Scientist: The target is an rRNA adenine N(6)-methyltransferase from Neoptera, possibly one domain of it. The binder is a 69-residue minibinder. How does the starting design sit?
Target sequence: MVSLRLPPTPTVRDIIKLYRLSAIKQLSQNFLMNEALTDKIVKSVGKIYNSQVLEVGPGPGGITRSILKKNPKKLIVVEKDQRFRPILDLMESIVSASDVDMTLIYNDIMSINTKDVFSFKEKKEWNDECPNIFIVGNLPFSISTALIIKWLHAISKQTEAWSHGRVRMTLTFQKEVAERLVADVMENQRCRLSVMAQTWTLPKLQFIIPGKLFF
Starting binder: SDLTPAQRAFKEEVLAYARTRDYDEQKAMLRSLVRRWLRAIADGGSPNEIQAELEIVLGIVGEMAKNFQ

Folding the sequences together gives this model.
Amino acid sequence: MVSLRLPPTPTVRDIIKLYRLSAIKQLSQNFLMNEALTDKIVKSVGKIYNSQVLEVGPGPGGITRSILKKNPKKLIVVEKDQRFRPILDLMESIVSASDVDMTLIYNDIMSINTKDVFSFKEKKEWNDECPNIFIVGNLPFSISTALIIKWLHAISKQTEAWSHGRVRMTLTFQKEVAERLVADVMENQRCRLSVMAQTWTLPKLQFIIPGKLFF
Amino acid sequence: SDLTPAQRAFKEEVLAYARTRDYDEQKAMLRSLVRRWLRAIADGGSPNEIQAELEIVLGIVGEMAKNFQ
Repeated sequence: MVSLRLPPTPTVRDIIKLYRLSAIKQLSQNFLMNEALTDKIVKSVGKIYNSQVLEVGPGPGGITRSILKKNPKKLIVVEKDQRFRPILDLMESIVSASDVDMTLIYNDIMSINTKDVFSFKEKKEWNDECPNIFIVGNLPFSISTALIIKWLHAISKQTEAWSHGRVRMTLTFQKEVAERLVADVMENQRCRLSVMAQTWTLPKLQFIIPGKLFF
Repeated sequence: SDLTPAQRAFKEEVLAYARTRDYDEQKAMLRSLVRRWLRAIADGGSPNEIQAELEIVLGIVGEMAKNFQ
């Protein structure tokens, strides 16, 4: 080893500045998000600084970049679509030189037990303040109903991520998906999904802190 | 295009890695590039040259994201 010249330690801000020097416009025509929109979405998530964040389905990483600008302690990213591996791997490579712990999981979120993805050092009781953990996602239409049902069940049992406490979610959908979800819940699953829909109006229930729906 | 000969050679090298279809090899190449860019920044290097290379790489990985579907 190693009489290397010690480089200055680059910050996450320096790394994000390098990413911002890139031609964002080369990517924008194929990807939904502009920076103003993704920053607005991430601002609504909560106080991300020094938190743990699970992002589901980042695609090319538009929201991911806005999360990283807020300096979380840990970011876990789950992406099933192999097309996005190179751009997400590039982003992780940039971040790996910082104090942000970014982990990429190229798998189906439906196959992941979300209890184990977080480096949790402090358990919160259900009635305590929410843990410093956030779930953020732009849910693909094909899995959004199944994932929501799975997670509502996990919330009701305080399993998976919710074994850590009242983990907060910020989830975005296409408008048509959100409208169909409301209409389709008039059957046997109505009570659980009605509680989720009522949280759009910020009810004071002691249980689930709902994600926000994007319209 | 307005690429210099050096930038064009760099683009062709990255394209060669993109065509391997080996994600681990591509990731290793990306990590090597980022490490070099971060050292250049730390050494007071010009951001313009680093930005040009990053834009080339982002263009290629963006096309890969479109073309594998």

Colleague: It lays two helices on the target. From helix 2, the binder's Tyr23 packs on target Gln82, Arg85 and Pro86, Lys27 on Asp89, Leu30 on Pro86 and Leu90, and Val34 on Ser93 and Ile94, while Arg31 forms a salt bridge with Glu92. From helix 3, Val61 and Met64 pack on target Pro86, and Phe68 on Arg83. So a mostly nonpolar strip runs beside an acidic edge.

The structures and binding effects we discuss are all model predictions, so experiments could show something different.

Scientist: Step one pairs S32K with A65L, both on the binder. Can the pair be regarded as beneficial for engagement of the target?

Colleague: Ser32 has no steady target contact, and Ala65, on helix 3, packs on target Phe31 and Phe84. Yes, the pair is predicted to be beneficial, and both mutations enter the template. Leu65 keeps Phe31, loses Phe84 and gains Pro86 and Ile87; Lys32 still touches nothing steadily. The pose also shifts, and Tyr23 now hydrogen-bonds to target Asp89. A larger nonpolar side chain at 65 probably helps, though the pairing leaves the credit unassigned.

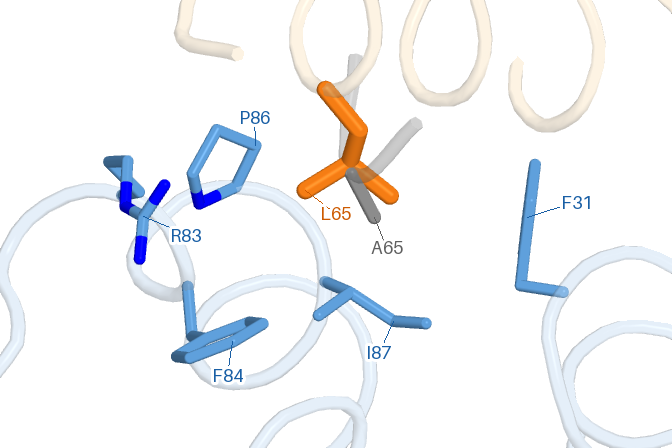
Close-up of A65L, with the old side chain in gray, the new one in orange and target residues Phe31, Arg83, Phe84, Pro86 and Ile87 in blue. Dashes in these pictures mark polar contacts in a single prediction; the text goes by what most predictions agree on, which may be fewer bonds.

Scientist: Next, Y23H with F68L. Do they favour or disfavour binding to the target?

Colleague: In the template, Tyr23 packs on target Arg85 and Asp89 and hydrogen-bonds to Asp89, while Phe68 packs on Arg83 and Pro86. The pair is predicted to disfavour binding, so the template stays. His23 keeps only Arg85, and Leu68 swaps Pro86 for Phe84. Losing the hydrogen bond to Asp89 is a plausible cause, but the two mutations can't be separated.

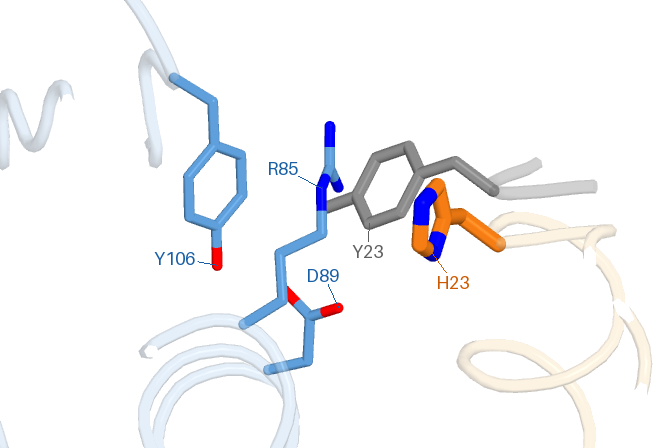
Close-up of Y23H beside target residues Arg85, Asp89 and Tyr106.

Scientist: I'm tempted to drop L30P plus Q51T from the panel. Would that mean missing a better binder?

Colleague: Leu30, on helix 2, packs on target Asp89 and Leu90; Gln51, on helix 3, hydrogen-bonds to Gln26. No, drop the pair: predicted binding declines sharply, and the template is unchanged. The model finds no reliable placement for this variant, so there are no new contacts to read. Proline tends to break a helix, which probably matters at 30, though Q51T may contribute.

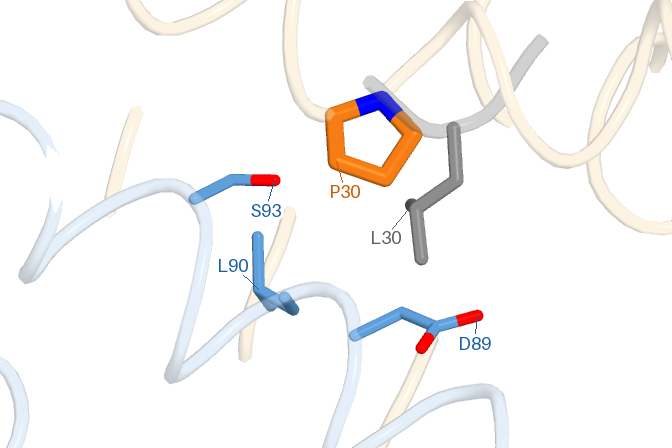
Close-up of L30P, with target residues Asp89, Leu90 and Ser93.

Scientist: True or false: the N67H variant binds the target less tightly than the template does.

Colleague: Asn67 sits on helix 3 without a steady target contact. False; it is predicted to bind more tightly, so N67H joins the template. His67 makes no steady contact either. Instead the pose shifts: Lys27 gains a salt bridge with target Asp89, Arg31 a hydrogen bond to Ser96, and Trp37 packing on Pro10. Contacts from Ile41 and Ile50 to Tyr19, and from Gln51 to Gln26, are lost. The gain may come from better-placed charges, but the contacts don't show how residue 67 brings that about.

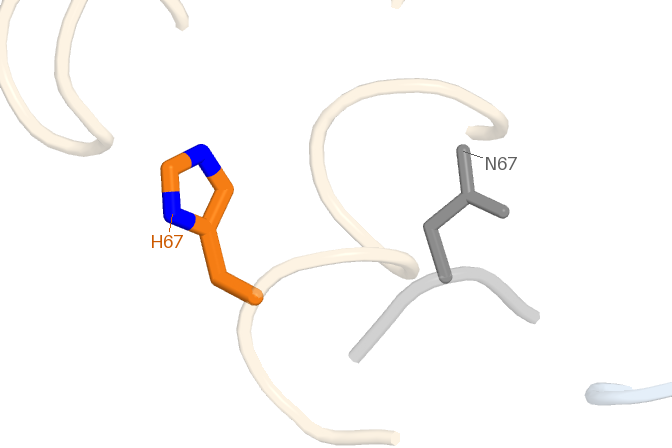
Close-up of N67H, with the old binder laid onto the new pose and no target residue close enough to be drawn.

Scientist: Does F68W with Q69A make the binder–target association less stable?

Colleague: Phe68 now packs on target Gln82, Arg83, Arg85 and Pro86, and Gln69 makes only faint contact with Ala23. No, predicted stability is about the same, and the template stands. Trp68 keeps all four neighbours, while Ala69 loses its weak touch. One large aromatic ring seems able to replace another here.

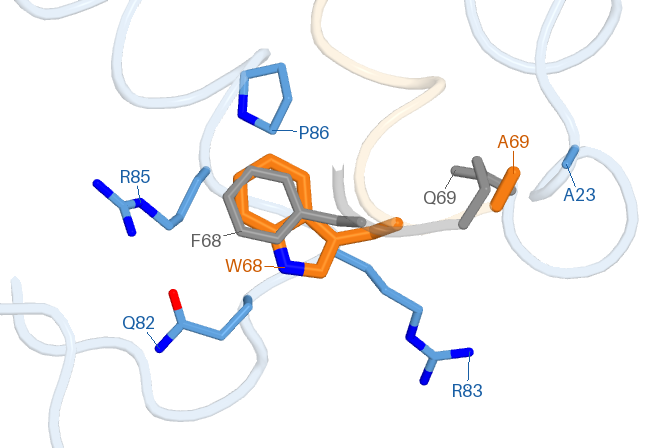
Close-up of F68W and Q69A, with target residues Ala23, Gln82, Arg83, Arg85 and Pro86.

Scientist: Then Q51I and L65F together. Are they beneficial?

Colleague: Gln51 only grazes target Tyr19, and Leu65 now packs on Ile24 and Pro86. The pair is predicted to be inconsequential, so it isn't carried forward. Phe65 keeps Pro86 but loses Ile24, Ile51 has no steady contact, and Arg35 gains a hydrogen bond to Ser96. Phe65 is still large and nonpolar, which may be why little changes.

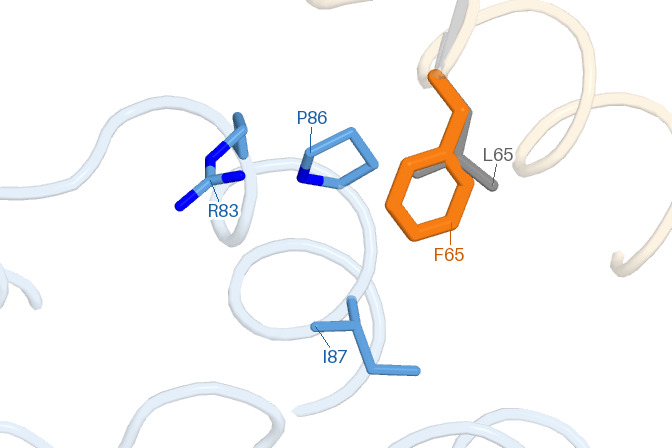
Close-up of L65F, with the old binder laid onto the new pose and target residues Arg83, Pro86 and Ile87.

Scientist: What about R31Q with E55R: does the pair favour or disfavour binding?

Colleague: Arg31 holds a salt bridge with target Glu92 and a hydrogen bond to Ser96; Glu55 packs on Tyr19. The pair is predicted to disfavour binding strongly, and the template stays. Gln31 only brushes Ser93, and Arg55 only brushes Gln26. The pose shifts, Lys27 trades Asp89 for Glu92, and Tyr23 loses its hydrogen bond to Asp89. Gln31 carries no charge to pair with Glu92, a likely part of the loss, though E55R could share the blame.

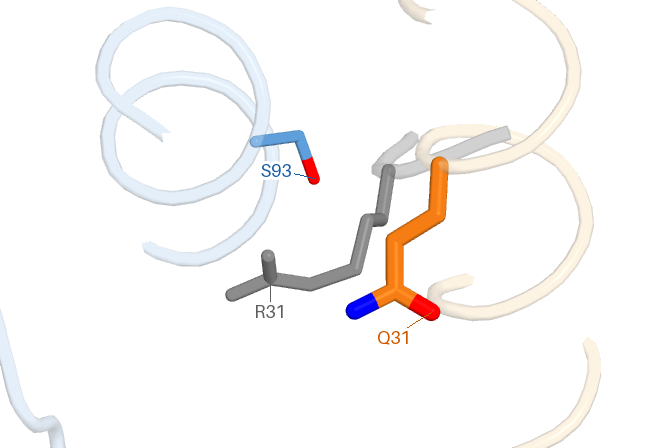
Close-up of R31Q, with the old binder laid onto the new pose and target residue Ser93.

Scientist: I'm tempted to drop Y23R. Would I miss a better binder?

Colleague: Tyr23 in the template packs on target Arg85 and Pro86 and hydrogen-bonds to Asp89. No, drop it; predicted binding falls a long way, and the template holds. The model can't place this variant reliably. Arginine lacks the aromatic ring and puts a positive charge near target Arg85, which probably outweighs any attraction to Asp89.

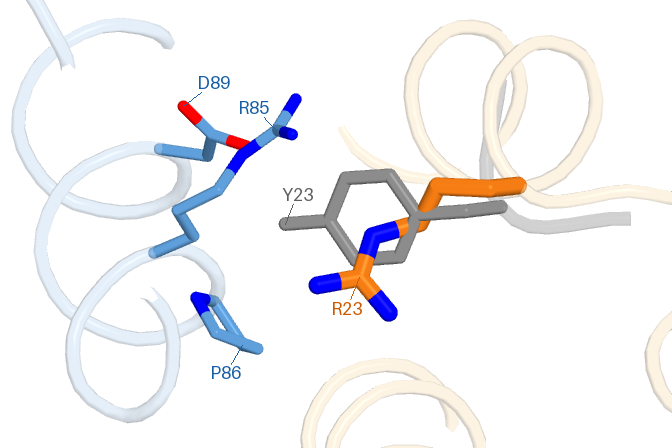
Close-up of Y23R, with the variant laid onto the earlier design's pose and target residues Arg85, Pro86 and Asp89.

Scientist: True or false: Y23E with L30I binds less tightly than the template.

Colleague: Tyr23 has the contacts just described, and Leu30 packs on target Asp89 and Leu90. True, it is predicted to bind far less tightly, so neither mutation is kept. Again no dependable pose emerges. Glu23 would bring a negative charge near Asp89, a likely problem, but the role of L30I stays unknown.

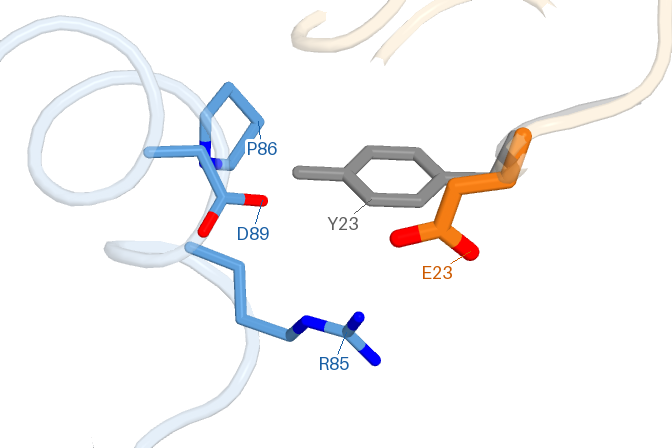
Close-up of Y23E, with the variant laid onto the earlier design's pose and target residues Arg85, Pro86 and Asp89.

Scientist: Does L33Y with L65A make the association less stable?

Colleague: Leu33 has no steady target contact; Leu65 packs on target Ile24 and Pro86. No, predicted stability is about the same, and the template remains. Ala65 keeps Pro86 but loses Ile24, Tyr33 touches nothing steadily, and Tyr23 loses Pro86. The contacts don't explain why those losses cost so little.

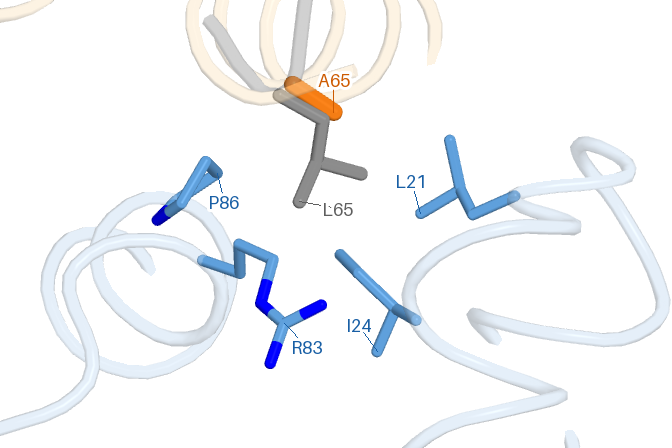
Close-up of L65A, made alongside L33Y, with target residues Leu21, Ile24, Arg83 and Pro86.

Scientist: And L65A alone: is it beneficial?

Colleague: The same Leu65 contacts, Ile24 and Pro86, are at stake. No, it is predicted to be strongly detrimental, and the template stays. The model gives no trustworthy pose. Alanine offers less nonpolar surface, yet that can't be the whole story, since L65A with L33Y comes out level.

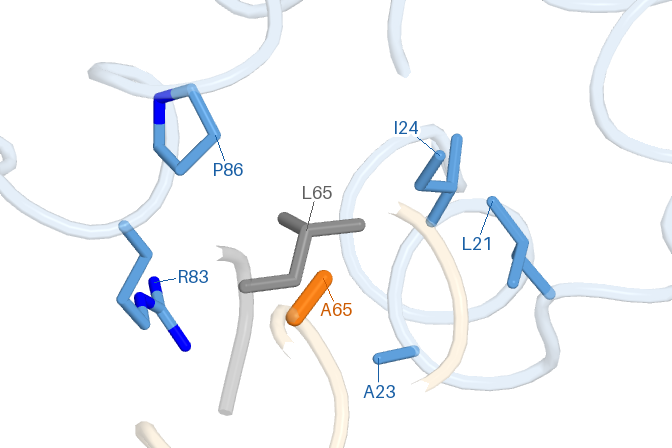
Close-up of L65A alone, with the variant laid onto the earlier design's pose and target residues Leu21, Ala23, Ile24, Arg83 and Pro86.

Scientist: Does L65R favour or disfavour binding?

Colleague: It replaces the same nonpolar contacts with Ile24 and Pro86. It is predicted to disfavour binding strongly, so the template is unchanged. No reliable pose is found here either. A positive charge probably suits this nonpolar patch poorly, especially with target Arg83 nearby.

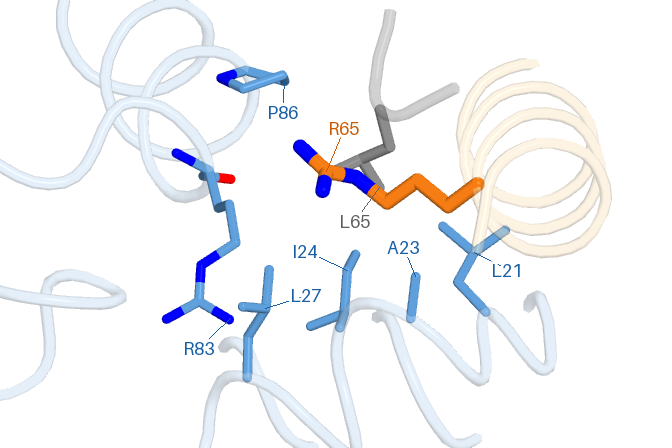
Close-up of L65R, with the variant laid onto the earlier design's pose and target residues Leu21, Ala23, Ile24, Leu27, Arg83 and Pro86.

Scientist: I'm tempted to drop E55D. Would that mean missing a better binder?

Colleague: Glu55, on helix 3, packs on target Tyr19. No, drop it; it is predicted to bind about the same, and the template stands. Asp55 has no steady contact, probably because its side chain is shorter. The touch on Tyr19 seems to add little.

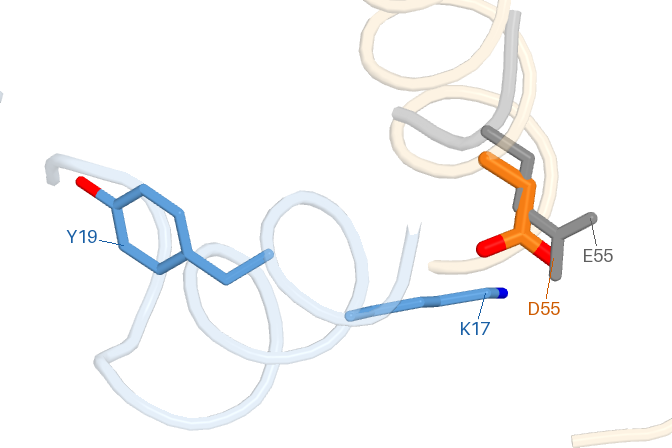
Close-up of E55D, with target residues Lys17 and Tyr19.

Scientist: True or false: D22T with L65A binds less tightly than the template.

Colleague: Asp22 lies in a loop with no steady target contact, and Leu65 packs on Ile24 and Pro86. False; predicted binding is roughly equal, and the template stays. Ala65 keeps Pro86 and trades Ile24 for Tyr19, Thr22 stays free, and Tyr23 loses Pro86. Why L65A is tolerated here but not alone is not something the contacts explain.

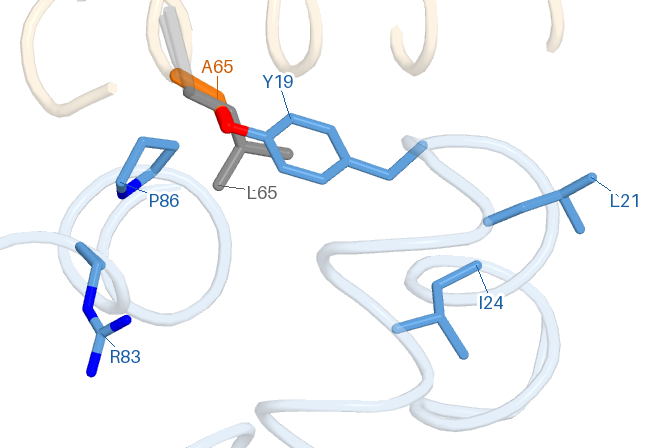
Close-up of L65A, made alongside D22T, with target residues Tyr19, Leu21, Ile24, Arg83 and Pro86.

Scientist: Does F68W by itself make the association less stable?

Colleague: Phe68 packs on target Gln82, Arg83, Arg85 and Pro86. No, predicted stability is about the same, so the template keeps Phe68. Trp68 packs on the same four residues, which supports the idea that either large aromatic ring serves here.

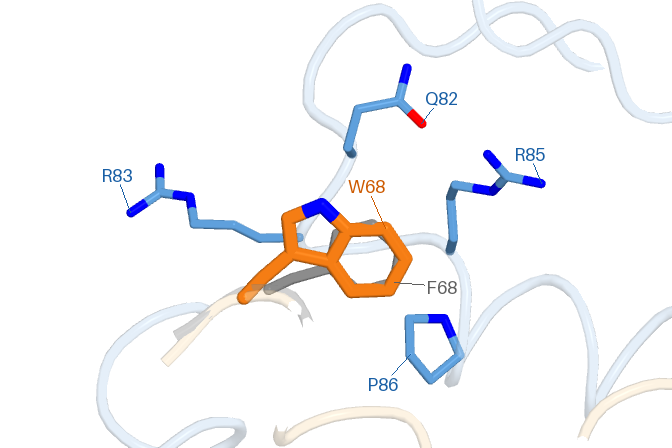
Close-up of F68W alone, with target residues Gln82, Arg83, Arg85 and Pro86.

Scientist: Can Y23W with Q51D be regarded as beneficial?

Colleague: Tyr23 packs on target Arg85 and Pro86 and hydrogen-bonds to Asp89; Gln51 grazes Tyr19. No, the pair is predicted to be detrimental, and the template holds. Trp23 keeps the packing but loses the hydrogen bond, and Asp51 has no steady contact. The ring alone may not be enough at 23, though Q51D clouds the reading.

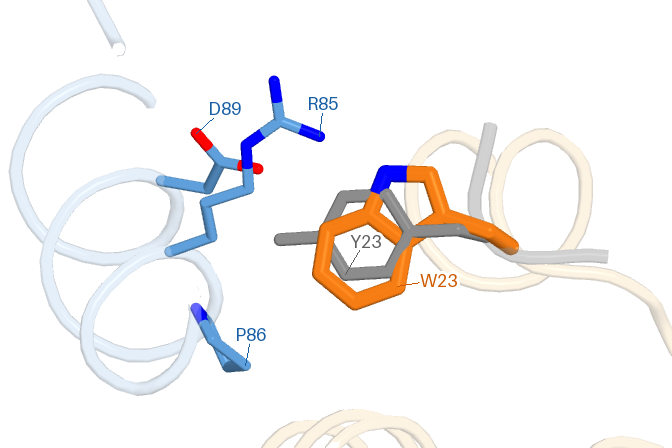
Close-up of Y23W, with target residues Arg85, Pro86 and Asp89.

Scientist: Do L30V and M64Q together favour or disfavour binding?

Colleague: Leu30 packs on target Asp89 and Leu90, and Met64 on Pro86. They are predicted to disfavour binding strongly, so neither is carried forward. The model finds no dependable pose. Val30 is smaller and Gln64 more polar, so weaker nonpolar packing is likely, with the shares unknown.

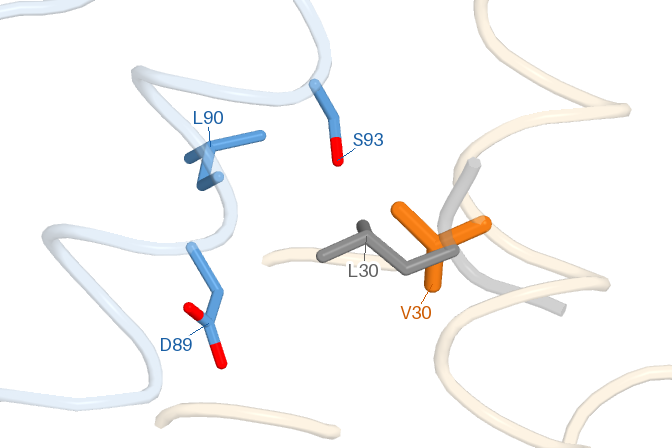
Close-up of L30V, with the variant laid onto the earlier design's pose and target residues Asp89, Leu90 and Ser93.

Scientist: Which design leads overall?

Colleague: The step-four template, carrying S32K, A65L and N67H. It is predicted to bind far better than the starting design.
Final binder: SDLTPAQRAFKEEVLAYARTRDYDEQKAMLRKLVRRWLRAIADGGSPNEIQAELEIVLGIVGEMLKHFQ

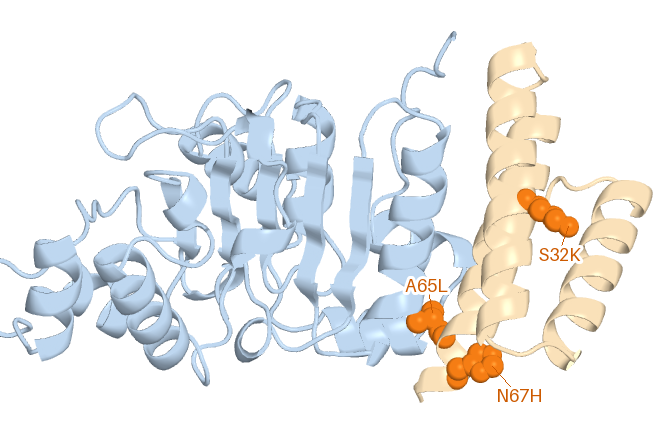
The whole final complex, with the target in pale blue, the binder in pale orange and the side chains that differ from the start as orange spheres.

Scientist: So what does this target want from a binder?

Colleague: The predictions favor a nonpolar strip flanked by matched charges. At 23, they favor tyrosine, whose ring packs on target Arg85 and Pro86 while it hydrogen-bonds to Asp89. Arginine alone does badly there, and His, Glu and Trp all lose ground in pairs.

Positive side chains suit the acidic edge: Lys27 meets Asp89, and Arg31 meets Glu92. Taking the charge from 31 goes with a large loss, though E55R comes with it; Lys27 itself is never tested.

At 30, leucine is the safest choice. Pro, Ile and Val all accompany large losses, but always beside another mutation. Val34, Trp37, Leu38, Leu58 and Val61 add nonpolar contacts that remain untested, and Met64 is changed only alongside Leu30.

At 65, a large nonpolar side chain looks best: leucine serves well, and phenylalanine holds level beside Q51I. Avoid arginine there, and treat alanine as risky, since its result depends on its partner. At 68, Phe and Trp are interchangeable, while leucine is doubtful, having been tried only with Y23H.

Finally, N67H is a reminder that a residue without a steady target contact can still matter, here alongside a shift in the whole pose.